Engineer: A proline sits in a cysteine-rich loop of our target, DNA-directed RNA polymerase subunit P. We are fitting a nanobody against that site, with both chains numbered sequentially.

Target: MMSKILKPETAAEPKGYKGFLYIKCRKCGEVHAFCTRERINGSICPCCGARTFFTEPLKVMRIYCECGLYTRYMTNLKEEMFDANCINCGSLVAVKYNSRKNRYETIRE

Starting nanobody: QVKLEESGGGSVQAGGSLRLSCAASGHISSNYIMGWFRQVPGKEREGVARIRSGDGKIWYADSVRDRFTISQDNAKNTVYLQMNSLKLEDTAIYYCTLVQFFYGVYYYDAFVWGQGTQVTVSS

Here is the predicted structure of the unmutated complex.
């Protein structure tokens, strides 16, 4: 049973996220890819142990790797562009925020 | 299933030292992070010291950085926490933890926690 993480008392907050998450720890800055079967409103950093609460809606991030794998994450990253690792082959995949679709998409060229 | 065996806690006067040990057994991948969280009653758990098995990268809480040392024996999947210059505020239950990575991803629900070891520092 997953421990319930304290969520903010603001109205209309999401009930949490499940599946693949790509989360930057607000304390140590480490970014982690993980999967959860239970909905969570925040995560404990596996490196430093600090909690990162999901106080703002997470963004969709679509990663299409040249190895053929497609992975869909929910992320708290805010950068315009960054590289994400493919979970199958480890290659860096460049992604950029698409404001029209409100999500991160793989840069294809 | 992974099990954590903790040892080494107890009582000590301020300025003293203690050494904690935690050994992992079961199906353990080559890539994991082990170490300690601690909890003072009525407060949330906080990370203390953690080490990554592959490259030995270490994370310390700021409050312990120059006083505590984490180390590992990878052949035994065991980590050690040397706690020196102990202060009253180090009194807590210390939980050994382990998280395993598979292809750079971990299952959040499978974060492993030990039963906890009391550390008490008195003046």
């Amino acid at each position: 049973m997953m421990s319930k993480i304290l969520k903010p008392e603001t109205a209309a907050e999401p009930k949490g996220y499940k599946g693949f998450l790509y989360i930057k720890c607000r304390k140590c800055g480490e970014v982690h890819a993980f999967c959860t079967r239970e909905r969570i409103n925040g995560s404990i950093c596996p490196c430093c142990g600090a909690r990162t609460f999901f106080t703002e809606p997470l963004k969709v991030m679509r990663i299409y790797c040249e190895c053929g794998l497609y992975t869909r994450y929910m992320t708290n990253l805010k950068e315009e562009m960054f590289d994400a690792n493919c979970i199958n082959c480890g290659s860096l995949v460049a992604v950029k925020y698409n404001s029209r679709k409100n999500r991160y998409e793989t840069i294809r060229e | 299933q992974v099990k954590l065996e903790e040892s080494g806690g107890g009582s000590v006067q301020a300025g003293g030292s203690l050494r904690l040990s935690c050994a992992a057994s079961g199906h353990i991948s080559s890539n994991y992070i082990m170490g300690w969280f601690r909890q003072v009653p009525g407060k949330e758990r906080e990370g203390v010291a953690r080490i990554r098995s592959g490259d030995g990268k270490i994370w310390y809480a700021d409050s312990v950085r120059d006083r505590f040392t984490i180390s590992q024996d990878n052949a035994k999947n065991t980590v050690y926490l040397q706690m020196n210059s102990l202060k009253l505020e180090d009194t807590a239950i210390y939980y050994c933890t382990l998280v395993q990575f598979f292809y750079g991803v971990y299952y959040y629900d499978a974060f492993v926690w030990g039963q906890g070891t009391q550390v008490t520092v008195s003046s």

Analyst: That is the target's Pro46, bordered by residues from all three nanobody CDRs, while CDR3 also runs along the target strand carrying Phe34 and Cys35. Every structure and binding effect here is computed, not measured.

Engineer: In CDR3, what about valine 105 to tryptophan? The valine rests on the target's Ala33, Phe34 and Ile87.

Analyst: Predicted affinity is much higher, making this the running best. The indole reaches Phe20 and Cys35, keeps Ala33 and Ile87, and hydrogen-bonds to the Ile87 backbone. It probably fills space that valine leaves empty.

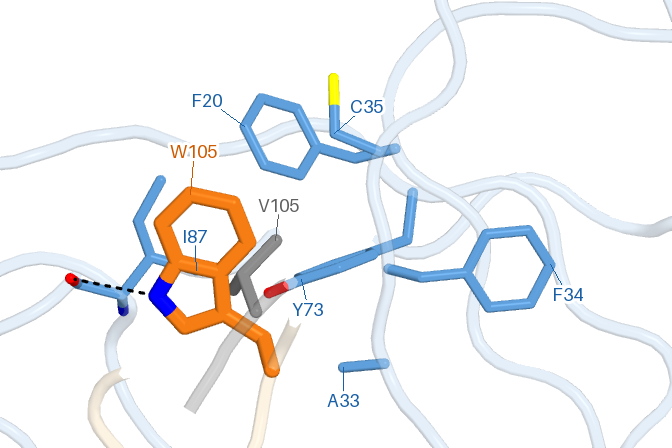
Valine 105 to tryptophan near Phe20, Ala33 and Ile87, with the old side chain gray, the new one orange and target residues blue. Throughout, dashed lines are the polar contacts of just the one model drawn; the text follows the consensus of the predictions, so the two can differ.

Engineer: And glycine 104 to asparagine, where the glycine only grazes the target's Ala33?

Analyst: It scores about level with the running best, so glycine stays. Asparagine hydrogen-bonds to the target's Cys86 backbone, perhaps only repaying the cost of shedding water.

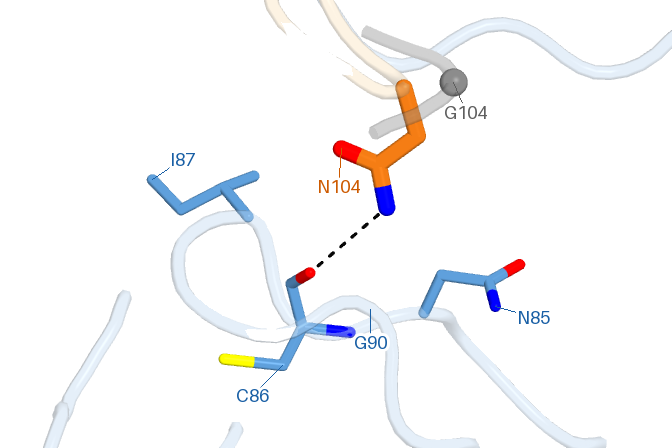
Glycine 104 to asparagine near the target's Asn85, Cys86 and Ile87.

Engineer: Phe102 in CDR3 has no lasting target contact. What does phenylalanine 102 to tyrosine do?

Analyst: Predicted affinity is essentially unchanged, and it is not kept. Tyrosine finds no steady partner either.

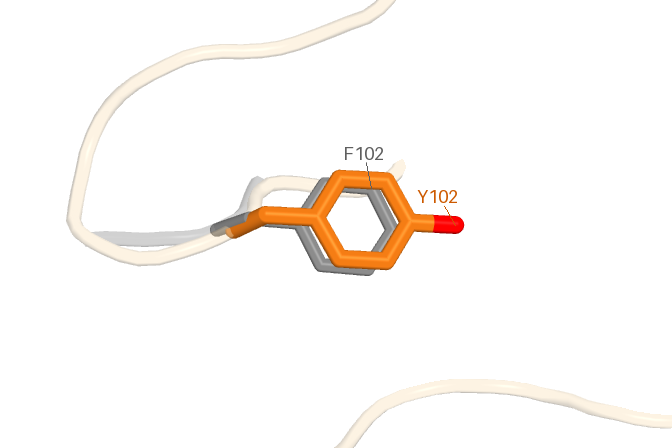
Phenylalanine 102 to tyrosine, with no target residue close enough to draw.

Engineer: In CDR2, Arg50 lies against the target's Pro46 and Cys47 and hydrogen-bonds to the Pro46 backbone. What about arginine 50 to valine?

Analyst: The variant scores far below the running best and has no reliable placement on the target. Valine presumably lacks both the reach and the donor group this loop needs.

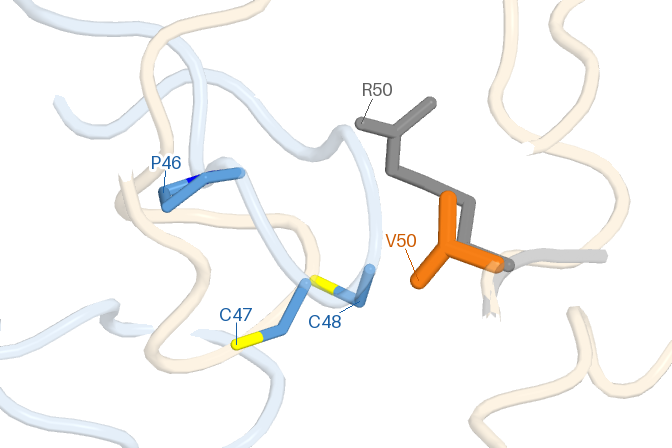
Arginine 50 to valine, overlaid on the earlier pose beside the target's Pro46, Cys47 and Cys48.

Engineer: Tyr106 pairs its backbone with the target's Ala33 and Cys35 and touches Phe34 and Pro46. And tyrosine 106 to phenylalanine?

Analyst: The modelled interaction gets stronger, and Phe106 joins the running best. The contacts are the same, so they don't explain it; possibly these nonpolar surroundings prefer a ring without a hydroxyl.

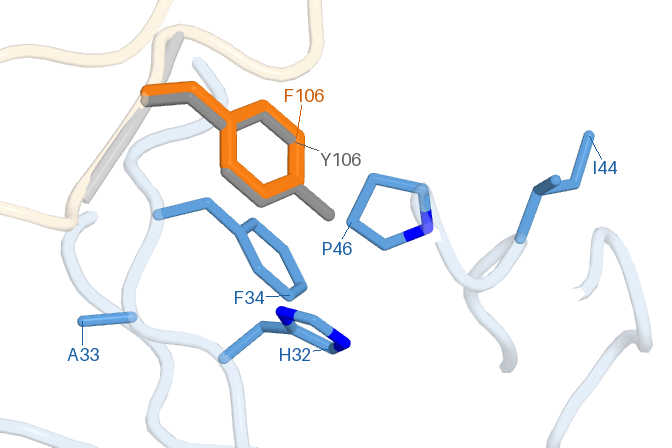
Tyrosine 106 to phenylalanine near the target's Ala33, Phe34 and Pro46.

Engineer: Suppose we combine glycine 104 to alanine, near the target's Ala33, with phenylalanine 106 to proline, in that backbone pairing?

Analyst: The pair is predicted to weaken binding greatly, leaving the pose uncertain. Proline has no backbone NH for strand pairing, a plausible cause, though alanine's share is unknown.

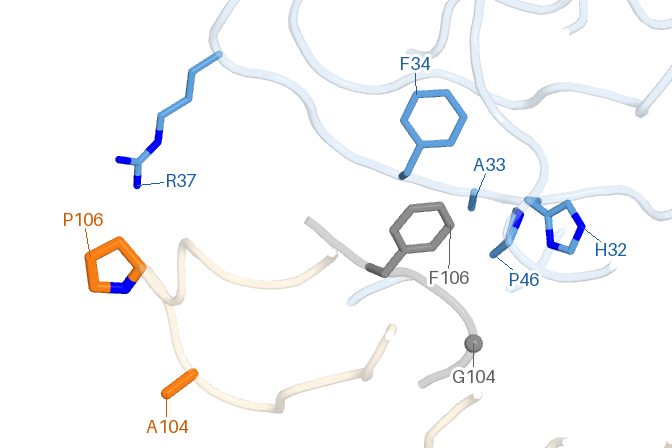
Phenylalanine 106 to proline and glycine 104 to alanine, overlaid on the earlier pose near the target's Ala33, Phe34 and Pro46.

Engineer: CDR1's Ile33 touches the target's Pro46 and Cys47; CDR2's Trp59 touches Glu30 and Cys47. How do isoleucine 33 to leucine and tryptophan 59 to methionine fare?

Analyst: Predicted affinity is lower. Leucine only skims the loop, methionine keeps just Cys47, and the nanobody's Lys57 loses its salt bridge to Glu30. New framework contacts apparently don't make up for this, and neither substitution can be singled out.

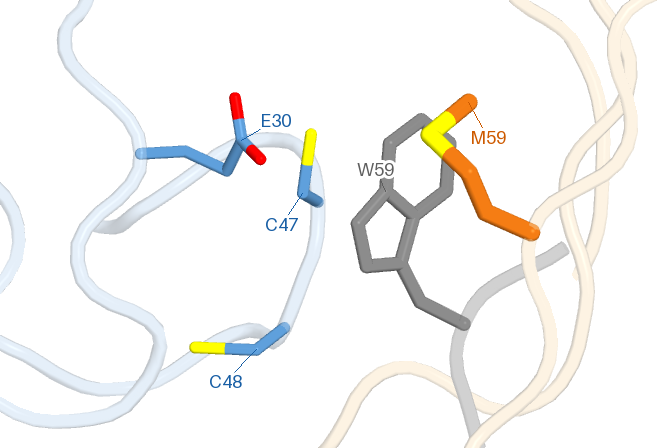
Tryptophan 59 to methionine near the target's Glu30, Cys47 and Cys48.

Engineer: CDR3's Tyr108 contacts the target's Phe34, Thr36, Ile40 and Ser43, pairs backbones with Cys35, and hydrogen-bonds to the Ile44 backbone. What about tyrosine 108 to tryptophan?

Analyst: The modelled interaction gets weaker. Tryptophan touches only Cys35, and the nanobody's Trp105 loses Phe20, Cys35 and its hydrogen bond. The larger ring probably doesn't fit and displaces CDR3.

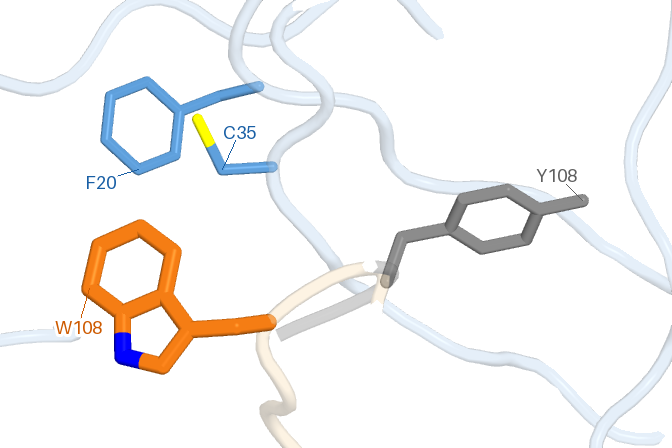
Tyrosine 108 to tryptophan near the target's Phe20 and Cys35, with the old binder overlaid on the new pose.

Engineer: And tryptophan 105 to tyrosine, between the target's Phe20 and Ile87, with tyrosine 108 to leucine, beside Phe34 and Ile44?

Analyst: Together they score far below the running best. Tyr105 shifts toward the target's Tyr22 and Asn85, Leu108 scarcely reaches Cys35, and Phe106 loses its backbone pairing. CDR3 seems to slip, through either change or both.

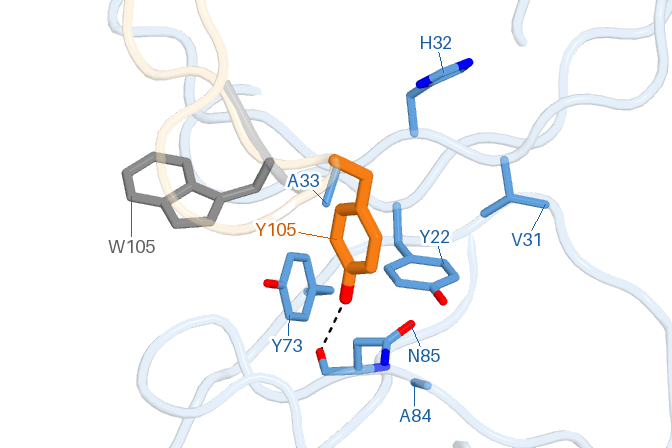
Tryptophan 105 to tyrosine near the target's Tyr22, Ala33 and Asn85.

Engineer: What about tyrosine 108 to phenylalanine alone, given tyrosine's hydrogen bond to the target's Ile44?

Analyst: Predicted affinity is much lower. The ring keeps its neighbours and the Cys35 pairing, and the nanobody's Asp109 gains a salt bridge to Arg37, but the Ile44 hydrogen bond disappears. That backbone likely needs a polar partner.

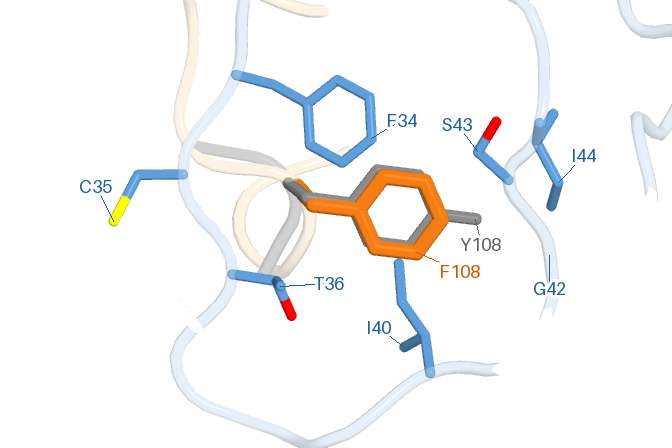
Tyrosine 108 to phenylalanine near the target's Phe34, Thr36, Ser43 and Ile44.

Engineer: In CDR3, Phe101 touches the target's Pro46, and Tyr103 covers Asn88, Cys89 and Gly90. What of phenylalanine 101 to lysine with tyrosine 103 to arginine?

Analyst: They are predicted to weaken binding sharply. Lysine has no stable contact, arginine just hydrogen-bonds to the Asn88 backbone, and the nanobody's Trp105 and Tyr108 lose contacts too. Flexible, charged chains may cover these uncharged patches poorly, though their effects can't be separated.

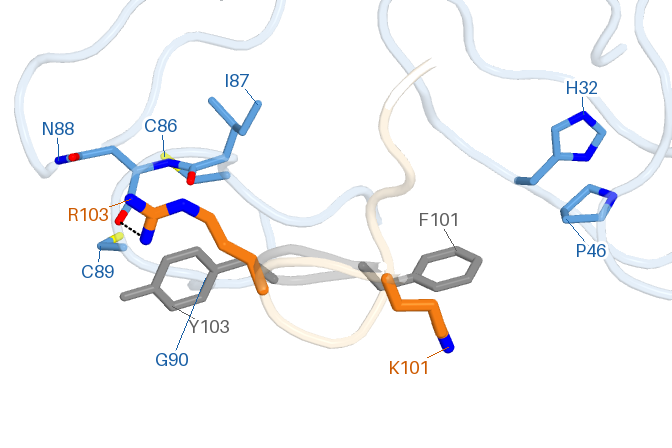
Tyrosine 103 to arginine and phenylalanine 101 to lysine near the target's Pro46, Asn88 and Cys89.

Engineer: The nanobody's Ile33 and Phe111 both lean on the target's Pro46. What about isoleucine 33 to threonine with phenylalanine 111 to tyrosine?

Analyst: The modelled interaction gets much weaker. Threonine hydrogen-bonds to the Pro46 backbone and tyrosine to that of Ile44, but both give up nonpolar contact with the proline, as does Arg50. The combined trade appears unfavorable.

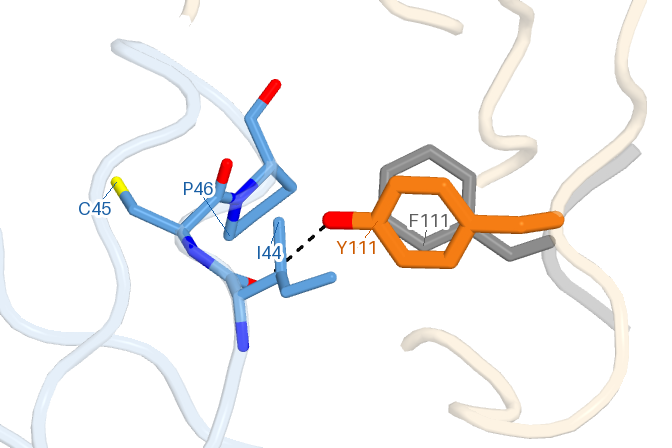
Phenylalanine 111 to tyrosine near the target's Ile44, Cys45 and Pro46.

Engineer: And isoleucine 33 to glutamate, by the target's Pro46 and Cys47, with tyrosine 108 to histidine, by Phe34 and Ile44?

Analyst: This variant scores above the running best and replaces it. Glutamate makes no persistent contact, while histidine keeps Phe34, Thr36, Ser43 and the hydrogen bonds to Cys35 and Ile44. In the framework, Phe37 meets Pro46 and Gly47 pairs with Cys48. A compact polar ring plausibly suits position 108, but neither substitution earns the credit alone.

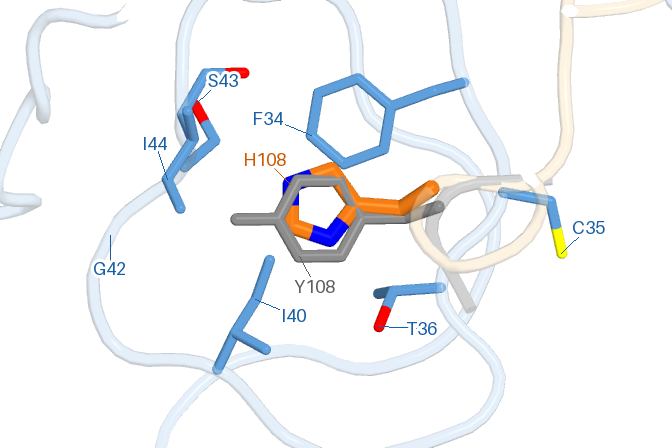
Tyrosine 108 to histidine near the target's Phe34, Thr36, Ser43 and Ile44.

Engineer: Tyr103 now rests on the target's Asn88 and Cys89. What does tyrosine 103 to methionine do?

Analyst: Predicted affinity is far lower. Methionine keeps both neighbours and adds Ile87, so contacts don't explain the drop. A flat, rigid ring may matter here.

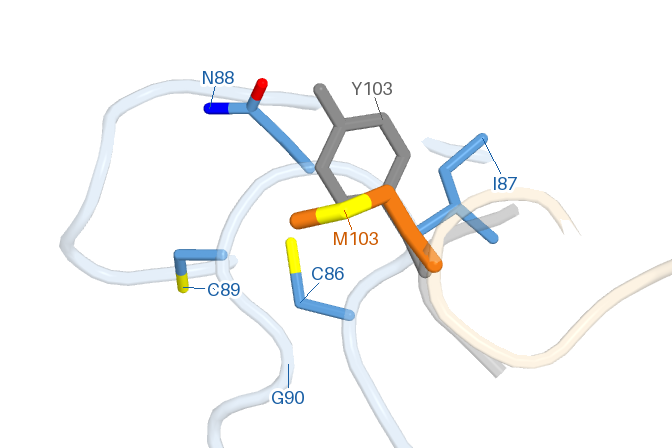
Tyrosine 103 to methionine near the target's Ile87, Asn88 and Cys89.

Engineer: And phenylalanine 106 to isoleucine? The ring now contacts the target's His32, Phe34 and Pro46.

Analyst: It scores far below the running best, with no dependable binding pose. Isoleucine is also hydrophobic, so aromatic shape is probably what counts.

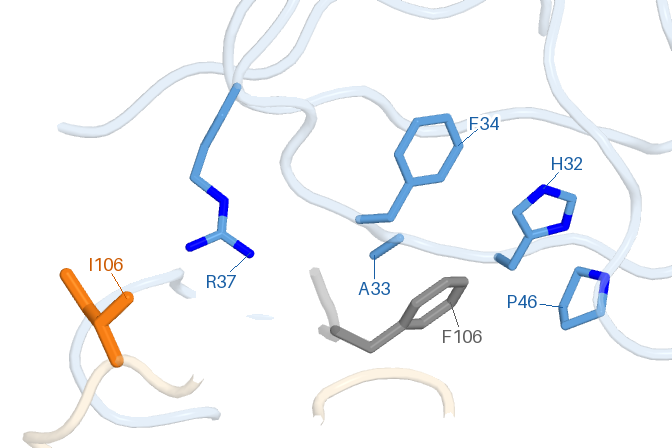
Phenylalanine 106 to isoleucine, overlaid on the earlier pose near the target's His32, Phe34 and Pro46.

Engineer: What about tryptophan 105 to glycine with histidine 108 to serine? The old side chains hydrogen-bond to the target's Ile87 and Ile44, respectively.

Analyst: The modelled interaction gets far weaker, and the complex has no well-defined arrangement. Removing both rings likely strips away too much contact surface, in unknown shares.

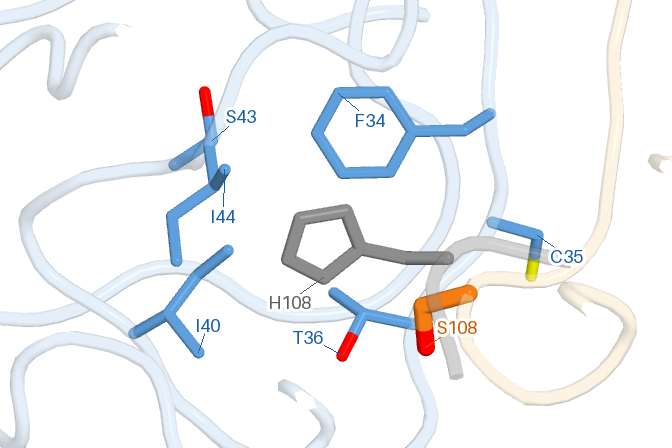
Histidine 108 to serine near the target's Phe34, Thr36 and Ile44.

Engineer: Asp109 forms a salt bridge with the target's Arg37, and Phe111 touches Pro46. And aspartate 109 to proline with phenylalanine 111 to valine?

Analyst: That is predicted to weaken binding severely, with no trustworthy pose. The lost charge, the constrained backbone or the missing ring could each contribute.

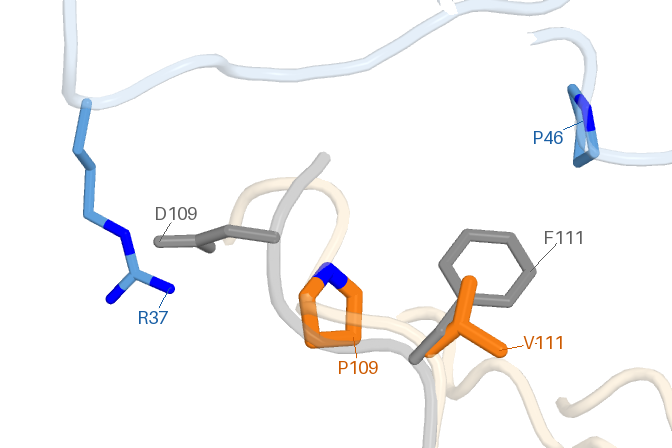
Aspartate 109 to proline and phenylalanine 111 to valine, overlaid on the earlier pose near the target's Arg37 and Pro46.

Engineer: Which design is best overall?

Analyst: The one carrying Glu33, Trp105, Phe106 and His108. It scores far above the start, and its interface is predicted with confidence.

Final nanobody: QVKLEESGGGSVQAGGSLRLSCAASGHISSNYEMGWFRQVPGKEREGVARIRSGDGKIWYADSVRDRFTISQDNAKNTVYLQMNSLKLEDTAIYYCTLVQFFYGWFYHDAFVWGQGTQVTVSS

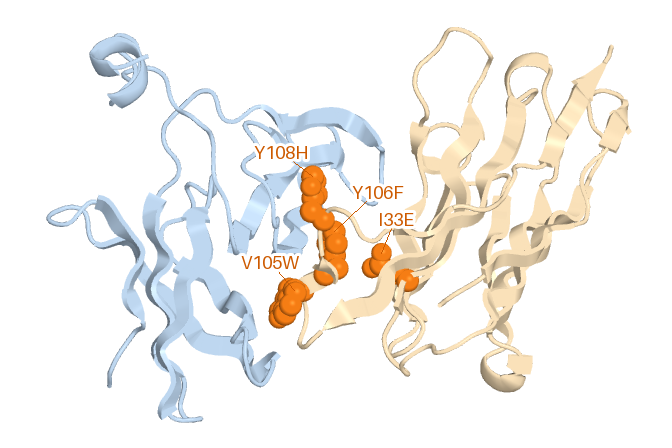
The final complex, with the target pale blue, the nanobody pale orange and side chains that differ from the start as orange spheres.

Engineer: So what does this target want from a binder?

Analyst: The predictions favor a CDR3 that pairs its backbone with the target's Ala33 and Cys35 and presents specific rings. They favor tryptophan at 105 between Phe20 and Ile87, phenylalanine at 106 against Phe34 and Pro46, and tyrosine at 103 over Asn88 and Cys89. Position 108 suits a modest ring that can hydrogen-bond to the Ile44 backbone: tyrosine, or histidine alongside Glu33. Arg50 should keep its bond to the Pro46 backbone.

With less direct evidence, they favor keeping the nanobody's Trp59 on Cys47, Phe111 on Pro46, and the salt bridges from Lys57 to Glu30 and Asp109 to Arg37. They disfavor replacing the interface rings with aliphatic or charged chains, proline in the paired strand, and tryptophan or phenylalanine at 108.